Designing a nanobody against a Microbacterium DUF5655 protein

A tyrosine on one of the target's strands, with a loop glutamate beside it, marks this site on a DUF5655 domain-containing protein from an unclassified Microbacterium. The binder is a nanobody. All structures here are computed, as is every verdict on whether a mutation helps, harms or leaves binding alone; nothing is measured.

Target sequence: MDQEPTVEQYLDGKSPEVVALYDRFIELAEGCGPFIYSVNKSAITIKGTRRGFAGVVPGDDHLRGYLDLTRAIGADPRIQRSAPYESRLFVNYFRVTSLDEMDDTFAQWLAEAYEVGRGAHLAGPKQR

Starting nanobody: EVQLVESGGGLVQAGGSLRLSCVASGIDIEGAALAWYRQPPGNERDWVATIRGESTFYADSVKGRFTVSRDNAKNTLYLQMNSLEPEDTATYYCWDLFQDIWGQGTLVTVSS

Structure prediction before any mutation:
Amino acid sequence: MDQEPTVEQYLDGKSPEVVALYDRFIELAEGCGPFIYSVNKSAITIKGTRRGFAGVVPGDDHLRGYLDLTRAIGADPRIQRSAPYESRLFVNYFRVTSLDEMDDTFAQWLAEAYEVGRGAHLAGPKQR
Amino acid sequence: EVQLVESGGGLVQAGGSLRLSCVASGIDIEGAALAWYRQPPGNERDWVATIRGESTFYADSVKGRFTVSRDNAKNTLYLQMNSLEPEDTATYYCWDLFQDIWGQGTLVTVSS
């Protein structure tokens, strides 16, 4: 009965400014390497070879989303909160309103998340 | 619009069991990443358990006693809580990781 939404549907009716924020986020993610979309009613999510690692929800005047890292990102006005949700991972929620906020630091956070998408966090001491 | 509604809380004696439910609307629970948190009286919210895809994860304090699961047909997340102790007394919240949205909570009181 239900159909999964598309990226186009998520962006329908959004301002050019918000679309530009989304496009910048995807451009940075593409810079990390290959990934696939897993778009659902909650978010536009992206997945690496082992798992999802990030997602975004375009708002009216902002782009919000999350990054799965092996750490909580410290104090930064772009990070709304961080929470543990398994033994090695933290979800880090972000909100950005300008392209300038998606800078080299943001790109490094996304690269860290991309490594989670490849399962790099699982290669540690629990191997038996 | 995503909404999460918890139910199933109540008063239970130590050693007892309780199953909490979280009914979701506006999302398909099968594709979501969902968690349970709890807030003991006078304290911050603590992570309890997460389900994402086929994987489940638990806080050390509840491992072996609590089980998170979902019923995709009913669009409902469950938390089965066994061997309850007074320290499990808290308001339990369902949380959607992707949207960072919370339900309103359901109170569990475990008495001696």

Numbering is sequential along each chain, with no antibody scheme. At the start, that tyrosine, target Y85, meets the binder's framework, CDR2 and CDR3. Each variant is compared with the parent sequence, the best design up to that point.

1. What happens with G26Y/R52H, in CDR1 and CDR2? Result: The variant ranks worse and cannot be placed reliably on the target. In the parent, binder G26 only grazes target K41, while binder R52 forms a salt bridge with target D68 and a hydrogen bond to target Y85. A shorter, mostly neutral histidine may not sustain these, though either mutation could be responsible.

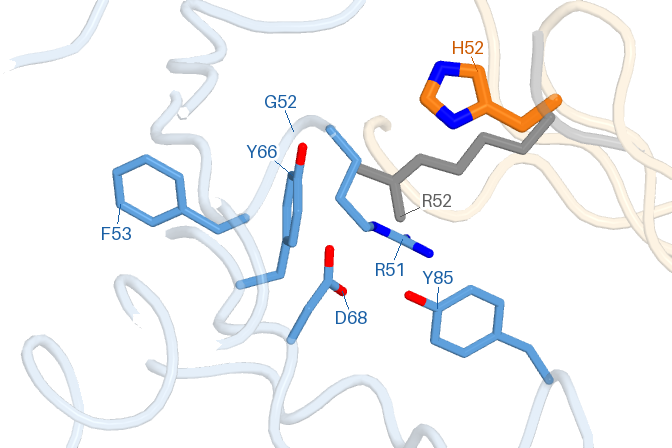
R52H overlaid on the parent's pose near target D68 and Y85, with the old side chain gray, the new one orange and target residues blue. Only one of the repeated predictions is pictured each time, with dashes for its possible hydrogen bonds; the description keeps to bonds found in a majority of the models.

2. Does F57Y, in CDR2, make a difference? Result: It ranks about the same, and the parent stays. Either ring rests against target E86, and the added hydroxyl finds no new partner.

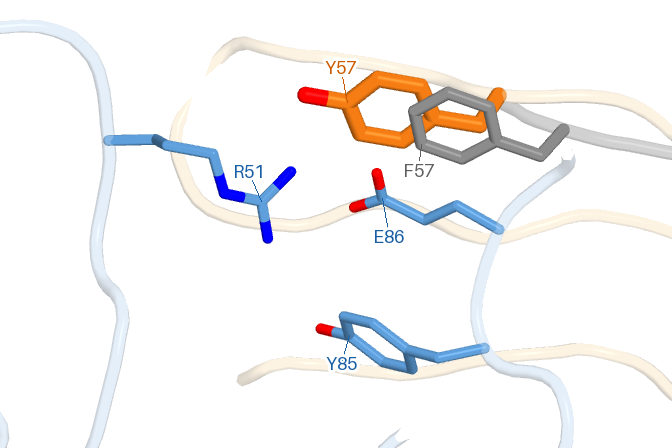
F57Y beside target R51, Y85 and E86.

3. How does D96N fare in CDR3? Result: Worse is how it ranks, with no dependable binding pose. Binder D96 only brushes target S42 and Y93, so its contacts do not explain the cost of trading an acid for an amide.

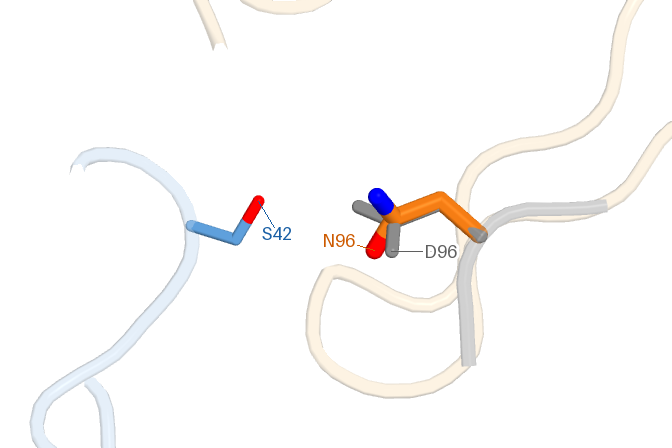
D96N overlaid on the parent's pose near target S42.

4. What about I27Q in CDR1 with F98L/Q99F in CDR3? Result: The combination ranks worse, and its position on the target is uncertain. In the parent, binder I27 leans on target S42, and binder F98 covers target N40, S42, A43, T45 and Y66. Binder Q99 hydrogen-bonds to target S42 and R64. A phenylalanine side chain cannot make such bonds, but no single mutation is isolated.

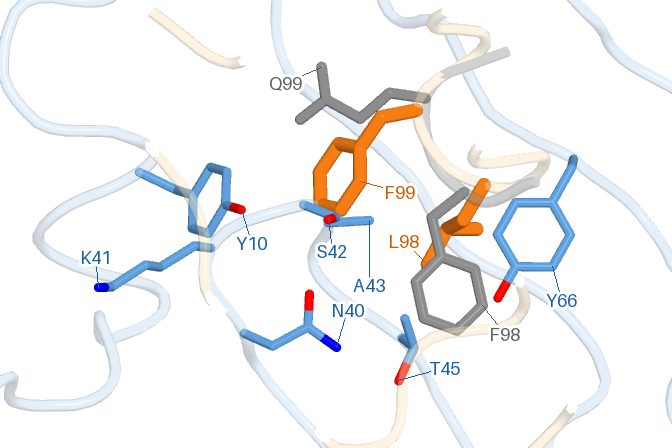
F98L/Q99F overlaid on the parent's pose near target N40, S42, A43, T45 and Y66.

5. Where does F57V/F98S/D100Q, spanning CDR2 and CDR3, land? Result: It ranks worse, and no trustworthy complex emerges. The binder gives up the rings that lie against target E86 and Y66, along with the charge that pairs binder D100 with target R81. Any of these losses could matter.

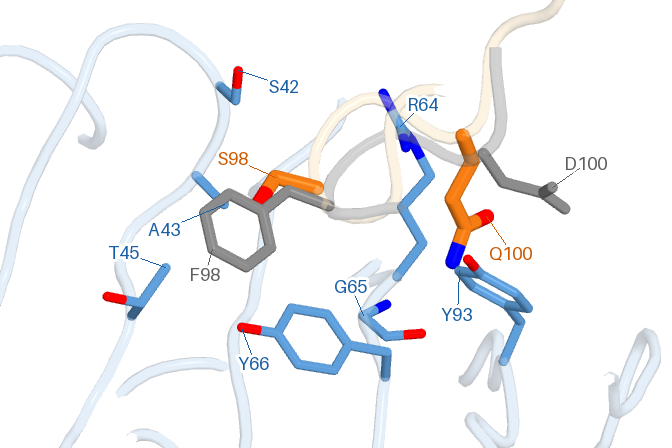
F98S/D100Q overlaid on the parent's pose near target S42, T45, R64, Y66 and Y93.

6. What does L97K do in CDR3? Result: This variant ranks far better and becomes the parent sequence. Like leucine, lysine lies against target Y66, Y85 and V91 and keeps a backbone hydrogen bond to target Y93, but it adds a salt bridge with target D68. A greasy stem with a charged tip seems to suit an acid bordered by aromatic rings, even with target R51 nearby. Elsewhere, binder R52 gains a salt bridge with target E86, while CDR1 loses contacts with target N40 and K41.

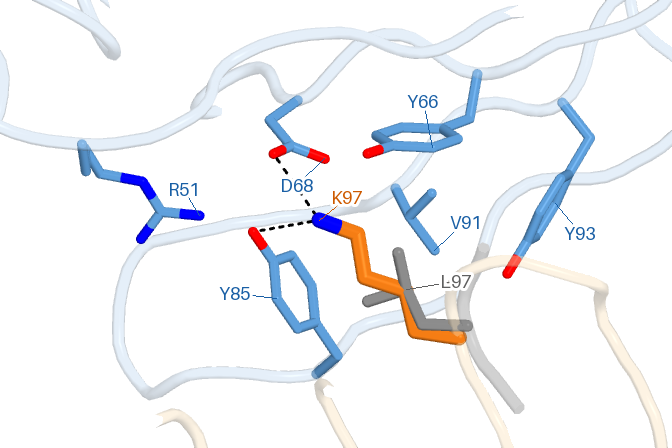
L97K among target R51, Y66, D68, Y85, V91 and Y93.

7. How does the new parent respond to D96S in CDR3? Result: The serine version ranks worse. A faint touch on target S42 disappears, and binder W47 loses contact with target P84. Since asparagine also cost rank, the aspartate may help shape CDR3, though the contacts do not show this.

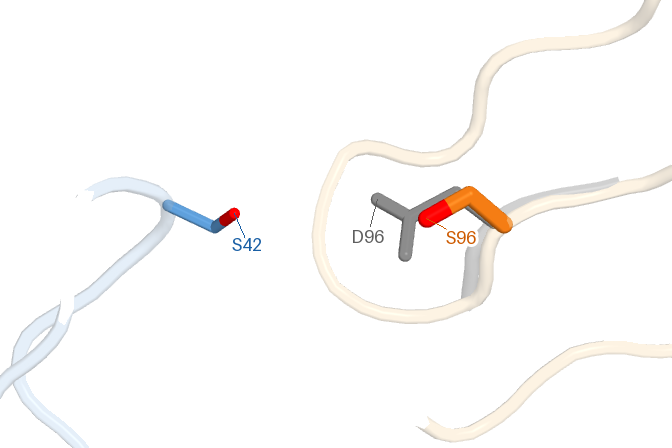
D96S near target S42.

8. What follows from F98L/Q99L in CDR3? Result: The ranking is essentially unchanged, and the parent is kept. Binder L98 retains the ring's contacts with target S42 and Y66 and adds target A43. Binder L99 still touches target S42 but loses the hydrogen bond to its backbone. In this background, neither the ring nor that bond appears essential.

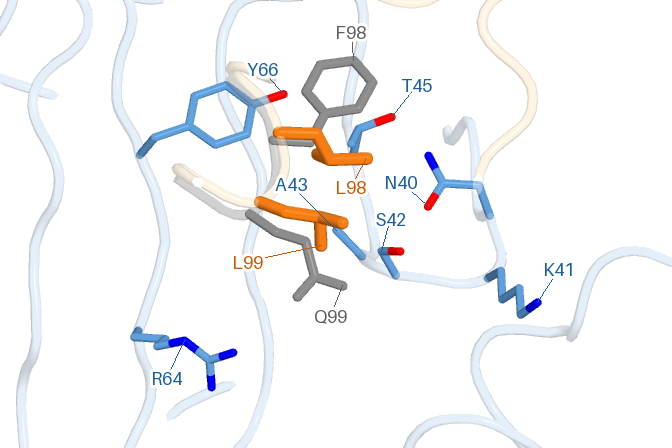
F98L/Q99L near target S42, A43, R64 and Y66.

9. How does G26Y/G31N, both in CDR1, compare? Result: The pair ranks better and is carried forward. Binder Y26, like the glycine, only skims target K41. Binder N31 hydrogen-bonds to target E4, where glycine had no lasting contact, and binder D28 regains its salt bridge with target K41. The amide is the likelier contributor, though it is not tested alone.

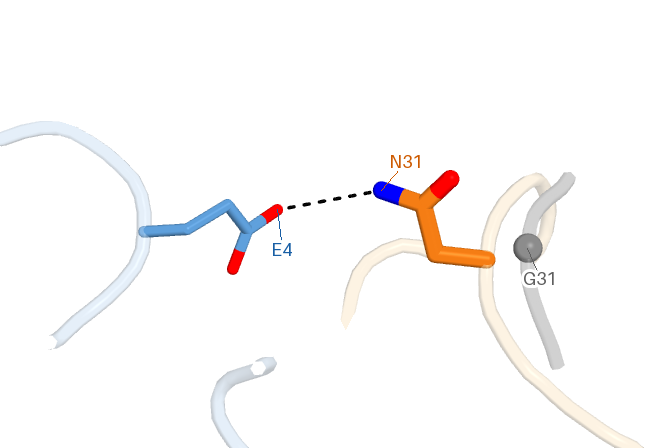
G31N beside target E4.

10. What comes of N31G/F57D/K97L, one mutation in each CDR? Result: It ranks far worse. Binder G31 trades the bond to target E4 for a backbone bond to target N40. Binder D57 hydrogen-bonds to target S87 but brings negative charge close to target E86. Binder L97 keeps the nonpolar contacts without the salt bridge to target D68, which binder R52 takes up while losing its own to target E86. Undoing L97K probably explains much of the drop, and repulsion may add to it.

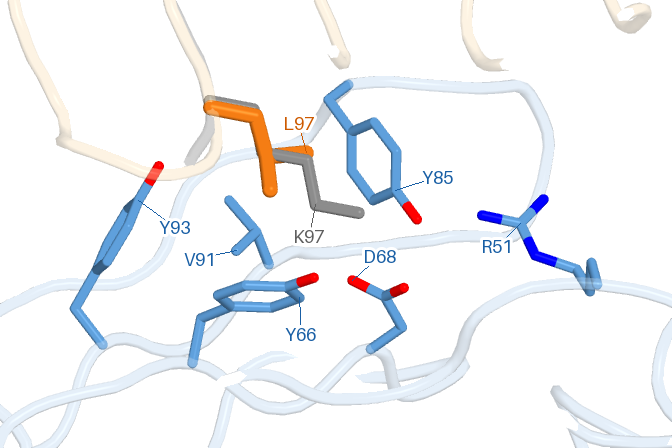
K97L among target Y66, D68, Y85, V91 and Y93.

11. And Y26G/A33E in CDR1, with F57R in CDR2? Result: Together they rank better, giving the next parent sequence. Binder E33 hydrogen-bonds to target Y85, where alanine only made nonpolar contact. Binder R57 still lies along target E86 and adds a salt bridge. These bonds may outweigh the like charges near each newcomer, target E86 and R51 respectively, but the credit cannot be divided. Position 26 gives up only a glancing contact. Binder T50 exchanges its bond to the backbone of target Y85 for new ones to target Y85 and E86.

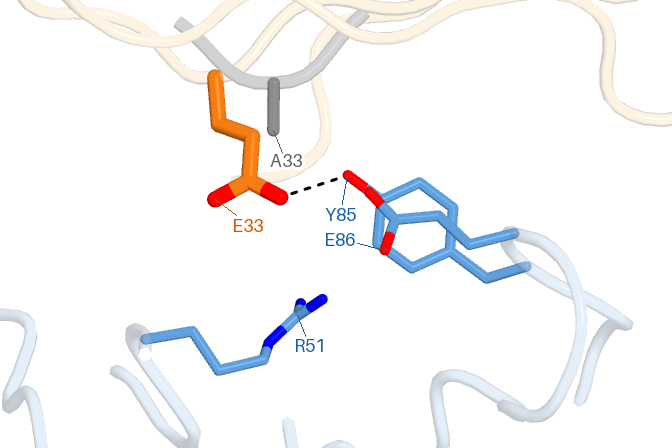
A33E near target R51, Y85 and E86.

12. What is the effect of A35V, at the end of CDR1? Result: Valine ranks worse than alanine. The light touch on target Y85 goes, and binder W47 and T50 also lose their contacts with that tyrosine. The branched side chain may disturb the neighbors that hold it.

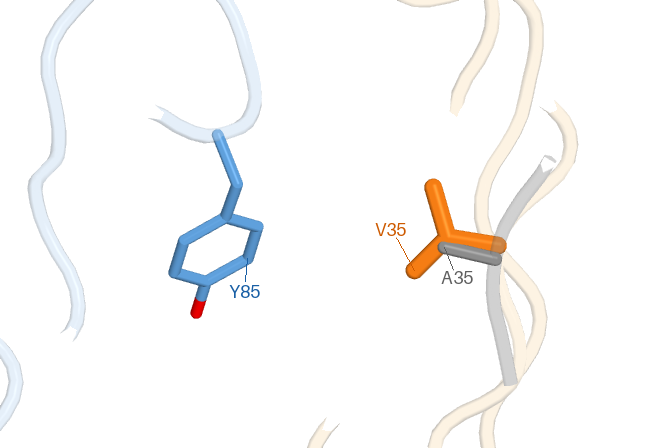
A35V near target Y85.

13. How does CDR3 take K97Y/Q99S? Result: The variant ranks far worse, and the model cannot settle on a pose. Tyrosine cannot replace binder K97's salt bridge with target D68, and serine may be too short for binder Q99's bonds to target S42 and R64. Position 97 is the stronger suspect, since leucine at 99 was tolerated earlier, but these mutations are not separated.

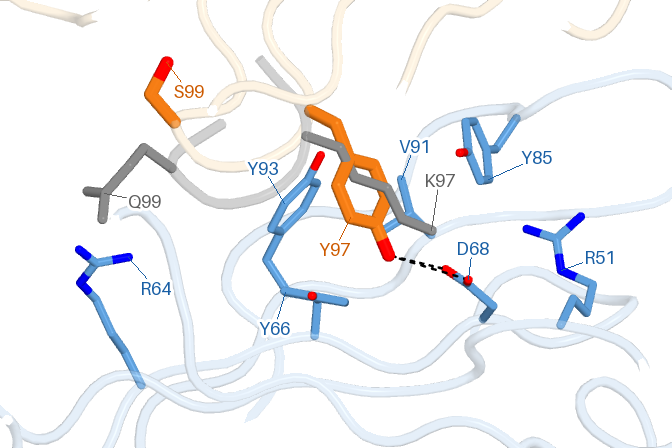
K97Y/Q99S overlaid on the parent's pose near target R64, Y66, D68 and Y85.

14. What do E33D in CDR1 and F98S in CDR3 bring? Result: A worse rank. The shorter binder D33 loses the hydrogen bond to target Y85 and just grazes target Y66. Binder S98 touches only target S42, leaving the patch of target N40, A43, T45 and Y66 that phenylalanine covered. Lost reach at either position could explain the decline.

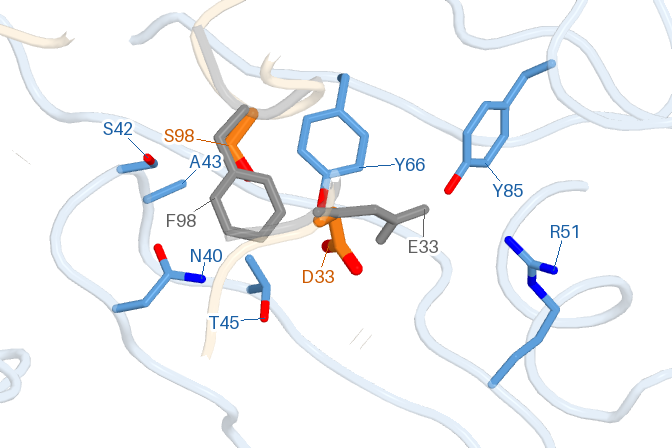
E33D/F98S near target N40, S42, A43, T45, Y66 and Y85.

15. What if F98S comes with E30Y/A35S in CDR1? Result: This set ranks far worse. Neither residue at binder position 30 holds a contact with the target, and serine at 35 skims target Y85 as alanine does. Binder S98 again leaves its patch, and binder W47 and T50 lose contacts with target Y85. Every variant carrying F98S ranks worse, which suggests that bulk matters there, although the mutation never appears alone.

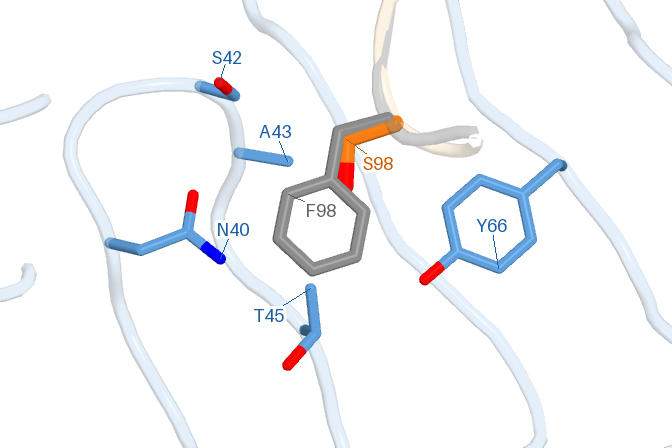
F98S near target N40, S42, A43, T45 and Y66.

16. Where does R57H in CDR2, with W95I/D100Y in CDR3, leave the design? Result: It ranks far worse, with no credible placement on the target. The mutations remove the charges that pair binder R57 with target E86 and binder D100 with target R81. They also replace binder W95, whose broad ring spans target Y85, V91 and Y93. Which loss matters most is unresolved.

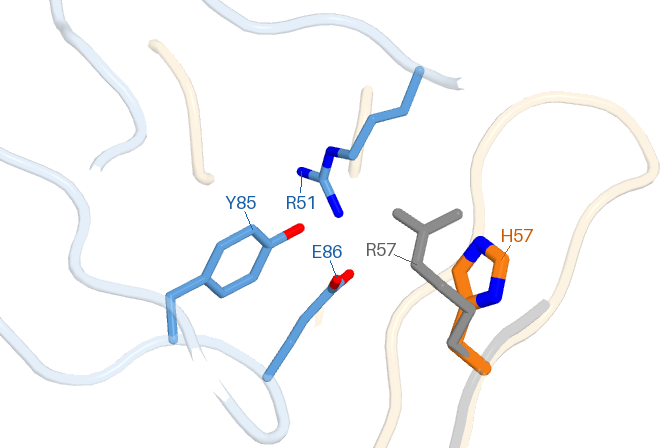
R57H overlaid on the parent's pose near target R51, Y85 and E86.

The best design overall is variant 11, which carries G31N/A33E/F57R/L97K relative to the start. It ranks far better than the starting nanobody, and its interface is predicted with confidence.

Final nanobody: EVQLVESGGGLVQAGGSLRLSCVASGIDIENAELAWYRQPPGNERDWVATIRGESTRYADSVKGRFTVSRDNAKNTLYLQMNSLEPEDTATYYCWDKFQDIWGQGTLVTVSS

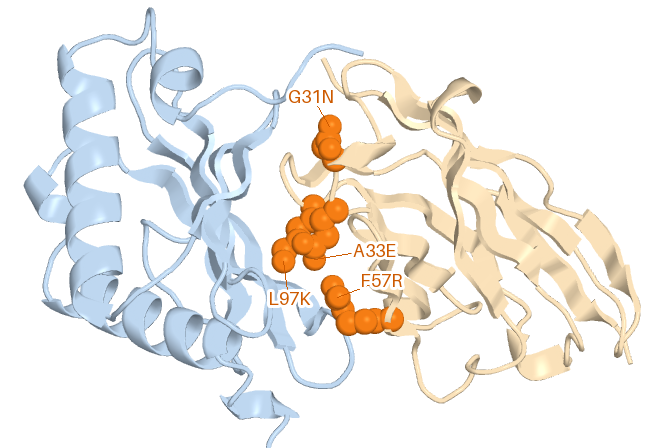
The final complex, with the target pale blue, the binder pale orange and the side chains that differ from the start as orange spheres.

What does this target want from a binder? Above all, the predictions favor lysine at binder position 97, its stem against target Y66 and Y85 and its charge paired with target D68. It is the only gain traced to a single mutation. Nearby, the favored design keeps binder W95 over target Y85, V91 and Y93, an acid at 100 for target R81, and a large nonpolar residue at 98, phenylalanine or perhaps leucine, against target Y66.

With less certainty, because they arrive in combinations, the predictions favor asparagine at binder position 31 for target E4, glutamate at 33 for target Y85, and arginine at 57 for target E86. Binder Y37, W47 and T50 complete the hold on target P84, Y85 and E86.

The predictions argue against replacing binder D96 or enlarging binder A35, even though both hardly meet the target. On the evidence of combined mutations, they also disfavor serine at 98, an acid at 57, and giving up the binder's positive charge at 52 or 97.